Client: The target is an alpha fucosidase A-like C-terminal domain-containing protein from Actinomycetes: MLLQSHLGTIDVLPALPGAWEDGSVDGLKARGAFTVGATWRAGDPTEIRLTSAKGGKAVLRHEAFRGEVRVYRDNGRPAGFSTDGDALRLPTRAGVTYRIVPQG

The starting antibody Fv, with heavy (HC) and light (LC) chains each numbered sequentially, is: VH: QVQLQQSGPRLVRPSQTLSLTCAISGDSISSANVTWSWIRQSPSRGLEWLGNTSLYYPWGDDYAVSVKSRITVNPDTSRNQFTLQLNSVTPEDTALYYCARVAAIKDPDDAVFDYWGQGTLVTVSS VL: QSALTQPASVSGSPGQSITISCTGTSSDVGNLNGLSWYQQHPDKAPKVLLYEVSKRLSGVSSRFSGSKSGNTASLTISGLQAEDQADYHCSSDAKSNSEVFGGGTKLTVL

Modelled complex:
Amino acid sequence: MLLQSHLGTIDVLPALPGAWEDGSVDGLKARGAFTVGATWRAGDPTEIRLTSAKGGKAVLRHEAFRGEVRVYRDNGRPAGFSTDGDALRLPTRAGVTYRIVPQG
Amino acid sequence: QVQLQQSGPRLVRPSQTLSLTCAISGDSISSANVTWSWIRQSPSRGLEWLGNTSLYYPWGDDYAVSVKSRITVNPDTSRNQFTLQLNSVTPEDTALYYCARVAAIKDPDDAVFDYWGQGTLVTVSS
Amino acid sequence: QSALTQPASVSGSPGQSITISCTGTSSDVGNLNGLSWYQQHPDKAPKVLLYEVSKRLSGVSSRFSGSKSGNTASLTISGLQAEDQADYHCSSDAKSNSEVFGGGTKLTVL
């Protein structure tokens, strides 16, 4: 059980095919009972969605997280997070969906 | 220093639209990790959250269930302000209305109303 | 009515400790881990005291403390002072609304 506290990072859109400049995906499962979706435009993520079935801290990685990021719950409430380089650390509550919005 | 200045009429007739404005100084309506809210207070219901701005979150319900069919909260980035519109008011909408900033607190996931407007007492009567 | 229930009033004498409760009455507010407390003096807007049950905002006296047991959160004010006379509101996020408030508690300092 304690080995699950060593959950890895969630690498978001680690390799987009060049032909898929715009797109979206949902329902991607990640360790820690997270479900992840993403929308991208011109190769850059415009929104990342994370649903936390069990709660716990999520760590997501993408180069866009080096810039300004906004994070909200699905109901519009702002959510707390921190960044360290390309890593975004998001404490989550069980049953909550978060929207992560890179600002450019 | 962040300040929220409210304006709008204090008397509204039943069935009309209640409209209030909240002007922001010392901060930007577009600031990261905040949102902007309307809250009202009455002796019978206490404090009641009504809704948030839709500037960065247009895709979900950002309004209280009790007023969701009648409310709109609109940001105005050019004037650094936001508005409340509450349609089809009745005497039950008589209350002291506040605008407030909601600030996210990092780790754990929490948010608080850290700056409030001065309040506007709105009476709905014939 | 509200998913958060508070007593209508409490009272205490200067120097005493008093406790104000806030009880979640439905699954809508969950386990109250994100519960906040606000102080409101007459004719003033509310002012946040605590967040995340027990964490004080900068500048809030250590006489204000918070705790939680099960679905009931508590605000404790120690060393009660006349200036503590005010209304106190708890609030939490909910599944249906971004925020819900308790009905409020009027504290009288005798």

Consultant: Every structure and effect here is computed rather than measured, and rests on how a structure prediction model rates the interface.

Client: How does HC Asn33Gly + Ala104Phe fare?

Consultant: It underperforms the starting design in silico, so the start remains our reference. There, HC Asn33 rests against target Phe81, and HC Ala104 against target Pro78 and Ala79. The mutant cannot be placed reliably on the target, so its contacts offer no explanation.

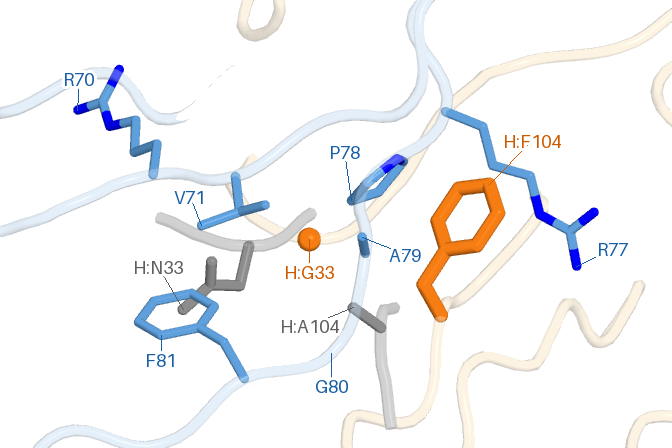
HC Asn33Gly + Ala104Phe near target Pro78, Ala79 and Phe81, with old side chains gray, new ones orange and target residues blue. In every panel, a dashed line is a polar contact in that particular model; the text counts only contacts that most of the models share.

Client: What about HC Pro108Arg?

Consultant: This mutant far outperforms the start in silico and becomes the reference. The proline only grazes target Pro91, whereas the arginine forms a backbone-to-backbone hydrogen bond with target Gly80. Nearby, HC Asp107 gains a hydrogen bond to target Ser82 and HC Asp109 a salt bridge to target Arg93, though LC Ser98 loses its bond to target Asn75. Proline is rigid and lacks an amide hydrogen, so freeing the CDR-H3 backbone may matter more than adding charge.

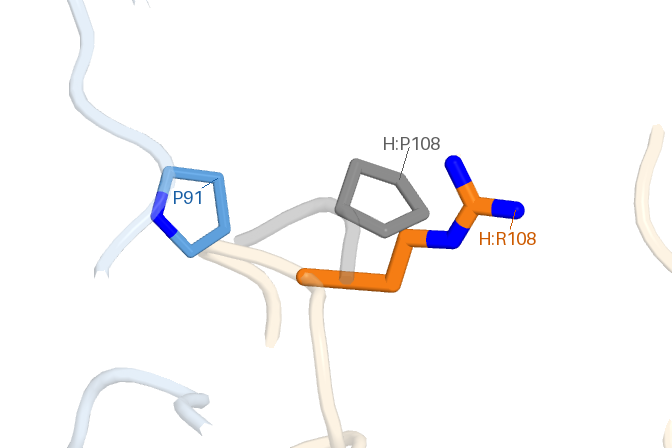
HC Pro108Arg beside target Pro91.

Client: And HC Ala104Lys?

Consultant: It underperforms by a wide margin in silico. The lysine lies against target Phe81, giving up alanine's contacts with target Pro78 and Ala79, and HC Ser31 loses its backbone hydrogen bond to target Arg70. A long, charged side chain probably cannot fit where the methyl group sits.

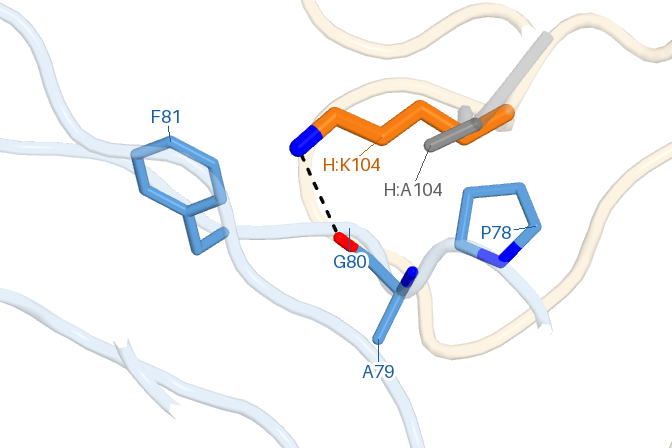
HC Ala104Lys with target Pro78 through Phe81.

Client: What happens with HC Thr35Val + Gly60Lys + LC Asn33Asp + Ser98His?

Consultant: The combination outperforms the reference in silico, and all four mutations carry forward. HC Val35 keeps threonine's contact with target Pro78 and adds target Tyr72, a patch that plausibly prefers a methyl to a hydroxyl. LC His98 leans on target Arg77, replacing a backbone hydrogen bond, while HC Ala111 gains a backbone bond to that arginine and contact with target Pro78. HC 60 has no stable partner before or after, and LC 33 still just brushes target Arg93. No single mutation can take the credit.

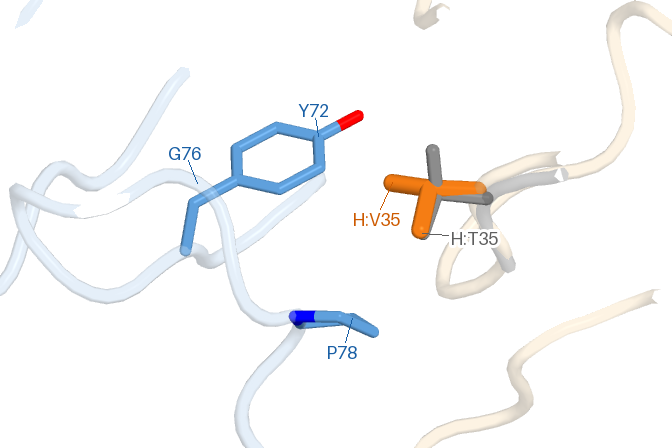
HC Thr35Val near target Tyr72, Gly76 and Pro78.

Client: How about HC Val102Leu + Ala103Gly + Asp109Asn + LC His98Ser?

Consultant: In silico it is about level with the reference, which stays. HC Asn109 loses aspartate's salt bridges to target Arg73 and Arg93, but keeps the hydrogen bonds and adds contact with target Pro91 and Thr92. HC Leu102 meets target Pro78 as valine does, HC Gly103 hardly reaches it, and LC Ser98 recovers the backbone bond to target Arg77. Gains and losses may cancel.

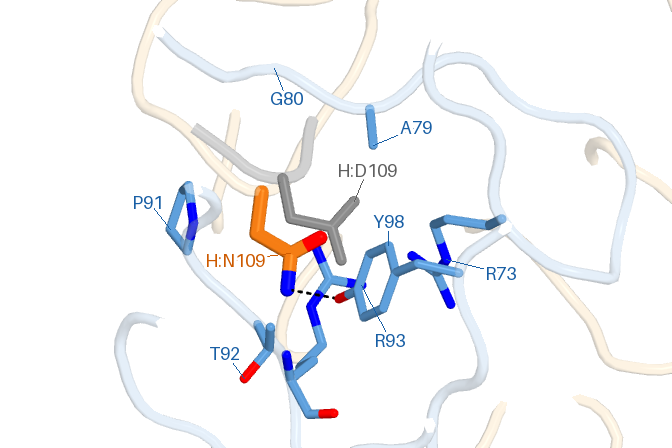
HC Asp109Asn among target Arg73, Pro91, Arg93 and Tyr98.

Client: What does HC Ala32Pro + Asn33Gly + Trp59Gly + Ala111Ser do?

Consultant: It roughly matches the reference in silico and is not kept. The glycines give up HC Trp59's contacts with target Tyr72, Gly76 and Arg99, and HC Asn33's with target Phe81. Meanwhile, HC Pro32 reaches target Glu68, and HC Ser111 adds a hydrogen bond to target Arg77. Either these compensate, or the tryptophan contributes less than its size suggests.

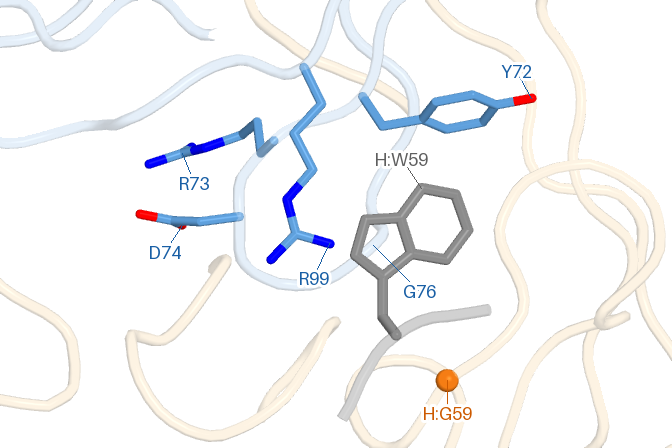
HC Trp59Gly near target Tyr72, Gly76 and Arg99.

Client: And HC Lys106Pro + LC Asp33Asn?

Consultant: Performance is essentially unchanged in silico, so the reference stands. Both positions are peripheral: HC 106 skims target Phe81 with either residue, as LC 33 does target Arg93. There seems little to gain or lose.

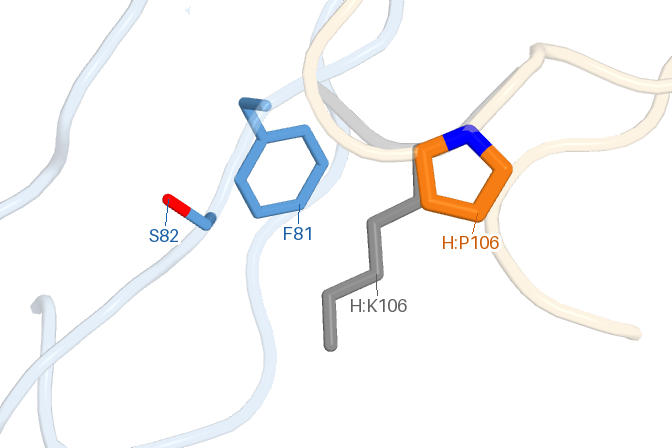
HC Lys106Pro beside target Phe81 and Ser82.

Client: What comes of HC Trp59Tyr + Asp107Glu + Arg108Pro + Asp109Glu?

Consultant: That mutant heavily underperforms in silico. HC Pro108 loses the backbone bond to target Gly80, and HC Glu107 the bond to target Ser82. HC Glu109 still pairs with target Arg93 but no longer with Arg73, while HC Tyr59 trades target Tyr72 and Gly76 for Asp74. Restoring proline probably hurts, given its effect alone, and the longer acids may fit poorly despite their unchanged charge.

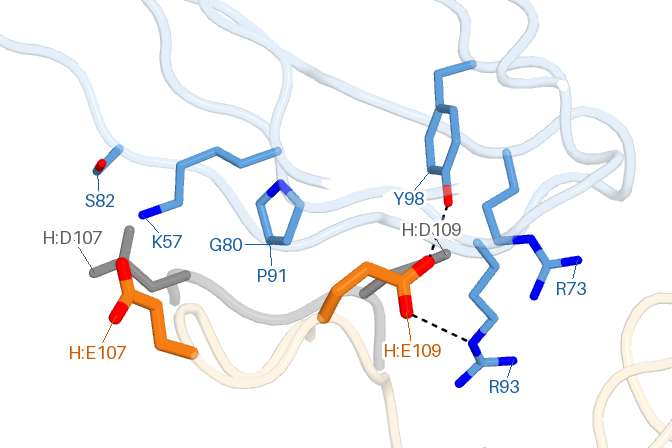
HC Asp107Glu + Asp109Glu with target Arg73, Ser82, Arg93 and Tyr98.

Client: How does HC Tyr57His + Trp59Tyr + Asp107Ser + LC Asp93Glu compare?

Consultant: It underperforms the reference in silico. HC His57 retains a hydrogen bond to target Arg99 without tyrosine's packing, and HC Tyr59 has no lasting contact. HC Ser107 swaps the bond to target Ser82 for a backbone bond with target Phe81. LC Glu93 bridges target Arg73 and Arg77 instead of Arg73 and Arg93. Thinner CDR-H2 packing or the rearranged polar contacts could be responsible.

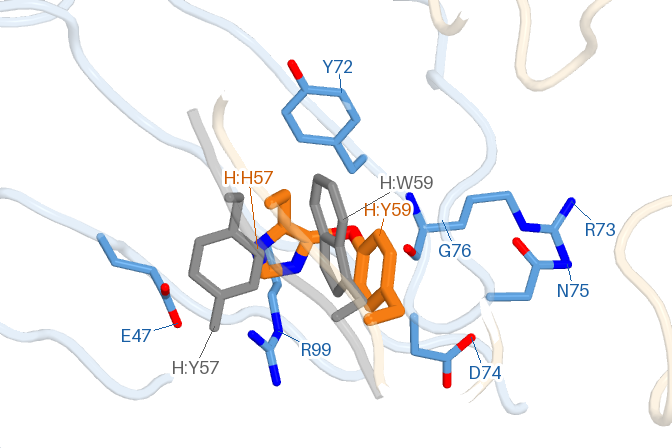
HC Tyr57His + Trp59Tyr near target Tyr72, Gly76 and Arg99.

Client: What about HC Trp59Val + Ala104Ser + LC Gly34Ser + Ala94Phe?

Consultant: In silico, this one underperforms too. Of tryptophan's partners, HC Val59 keeps only target Gly76. HC Ser104 still touches target Pro78 and Ala79, but brings a hydroxyl to a nonpolar spot, which may be costly. LC Ser34 gains a hydrogen bond to target Arg93, LC Phe94 finds no steady partner, and LC His98 leaves target Arg77. The individual effects cannot be separated.

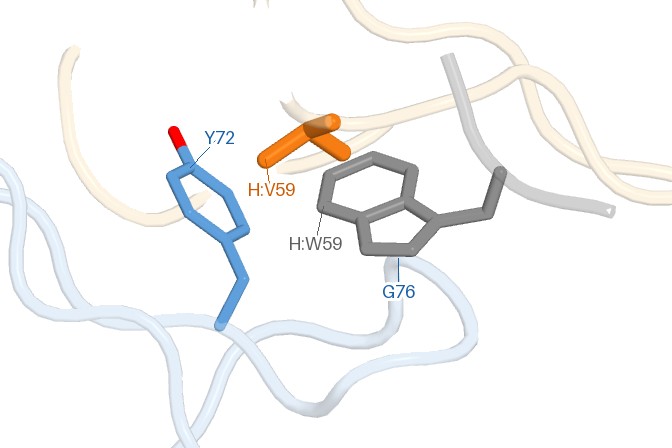
HC Trp59Val near target Tyr72 and Gly76, with the old binder overlaid on the new pose.

Client: And HC Asn33Trp alone?

Consultant: It is on a par with the reference in silico and is not adopted. The indole keeps asparagine's contact with target Phe81 and extends to Gly80, while HC Trp59 loses target Gly76. This position apparently has room for bulk without rewarding it.

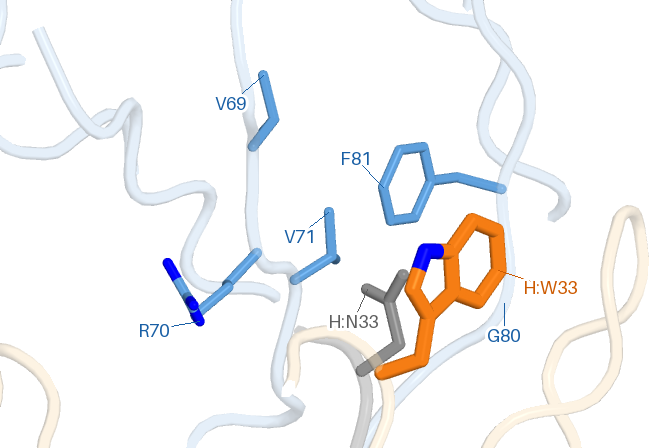
HC Asn33Trp beside target Gly80 and Phe81.

Client: What is the result for HC Ala32Asn + Asp107His?

Consultant: The pair underperforms in silico. Where alanine simply rests on target Arg70, HC Asn32 hydrogen-bonds to target Glu68, Arg70 and the Val69 backbone. HC His107, however, loses the bond to target Ser82 and makes only glancing contacts. That loss may outweigh the new bonds, which must also repay the cost of displacing water.

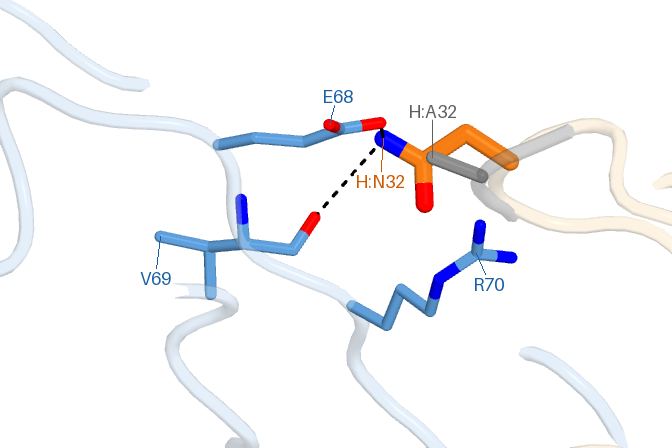
HC Ala32Asn with target Glu68, Val69 and Arg70.

Client: How does HC Val35Tyr do?

Consultant: Tyrosine underperforms valine in silico. It keeps target Tyr72 and Pro78 and reaches target Arg70, but HC Ala32 loses that arginine and HC Ala104 loses target Ala79. The larger ring probably pushes its neighbours off the surface.

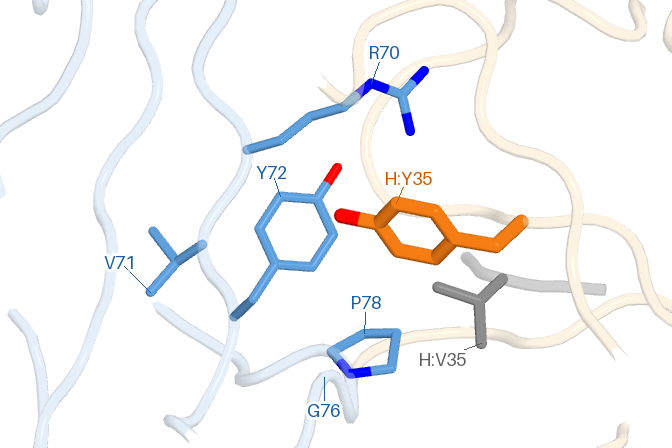
HC Val35Tyr among target Arg70, Tyr72 and Pro78.

Client: And HC Asp109Asn + Asp114Glu?

Consultant: This mutant underperforms in silico. HC Asn109 preserves hydrogen bonds to target Arg93 and Tyr98 but forfeits the salt bridges to target Arg73 and Arg93. Neither residue at HC 114 engages the target consistently, so the lost charge is the likelier cause, although the earlier mutant containing HC Asn109 holds level in different company.

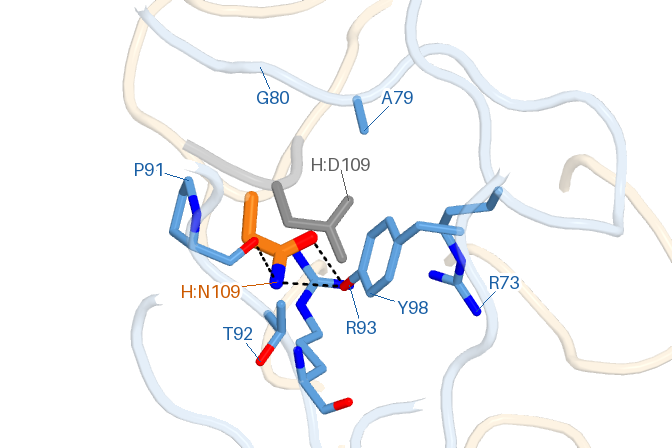
HC Asp109Asn near target Arg73, Arg93 and Tyr98.

Client: What about HC Val102Leu + LC Asp33Asn?

Consultant: It outperforms the reference in silico and replaces it. Local contacts don't explain why: HC 102 still sits on target Pro78, and LC 33 still grazes target Arg93. Elsewhere, LC His98 gains a hydrogen bond to the target Asn75 backbone and contact with target Asn75 and Gly76, while HC Ala111 leaves target Pro78. Each mutation also appears in a mutant with no net change, so the benefit seems to depend on context.

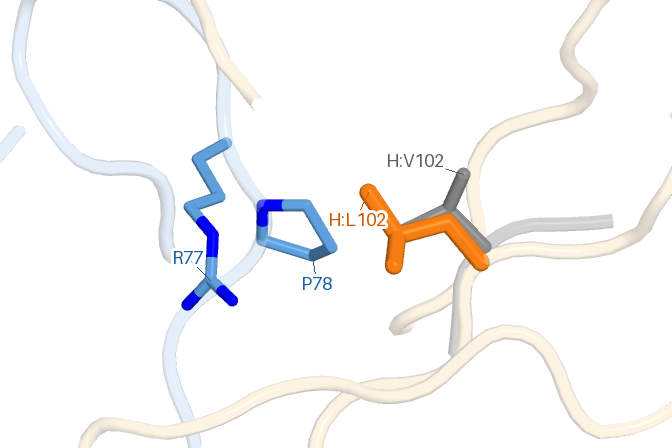
HC Val102Leu beside target Arg77 and Pro78.

Client: Which design ranks highest overall?

Consultant: That one, which far outperforms the start in silico and has a confidently predicted interface. It carries HC Thr35Val + Gly60Lys + Val102Leu + Pro108Arg + LC Ser98His: VH: QVQLQQSGPRLVRPSQTLSLTCAISGDSISSANVVWSWIRQSPSRGLEWLGNTSLYYPWKDDYAVSVKSRITVNPDTSRNQFTLQLNSVTPEDTALYYCARLAAIKDRDDAVFDYWGQGTLVTVSS VL: QSALTQPASVSGSPGQSITISCTGTSSDVGNLNGLSWYQQHPDKAPKVLLYEVSKRLSGVSSRFSGSKSGNTASLTISGLQAEDQADYHCSSDAKSNHEVFGGGTKLTVL

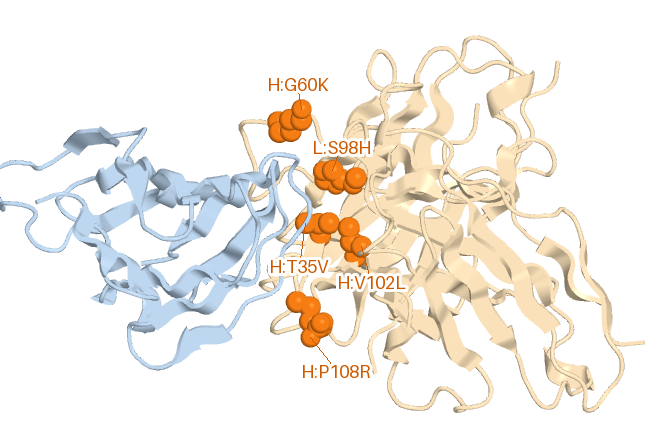
The whole final complex, with the target pale blue, the binder pale orange and side chains that differ from the start as orange spheres.

Client: What does this target want from a binder?

Consultant: The predictions favor a CDR-H3 whose backbone at HC 107 and 108 can pair with target Phe81 and Gly80. Arginine in place of proline at HC 108 gives the clearest isolated gain. They also favor acids facing the target's arginines: HC Asp109 at Arg73 and Arg93, LC Asp93 at Arg73, and HC Asp110 and LC Glu99 at Arg77. HC Asp107 bonds to target Ser82, and every mutant replacing it underperforms, though always alongside other changes.

Around target Pro78, the preference is for modest nonpolar side chains: HC Val35, Leu102 and Ala104. Aromatic HC Tyr56, HC Tyr57 and LC His98 cover the target stretch from Arg70 to Arg77, while the backbones of HC Ser30 and Ser31 hold target Arg70.

For predicted binding, avoid proline at HC 108, lysine and probably other bulky residues at HC 104, and tyrosine at HC 35. Be wary of lengthening or neutralizing the aspartates at HC 107 and 109. HC 33 and 106 appear more forgiving.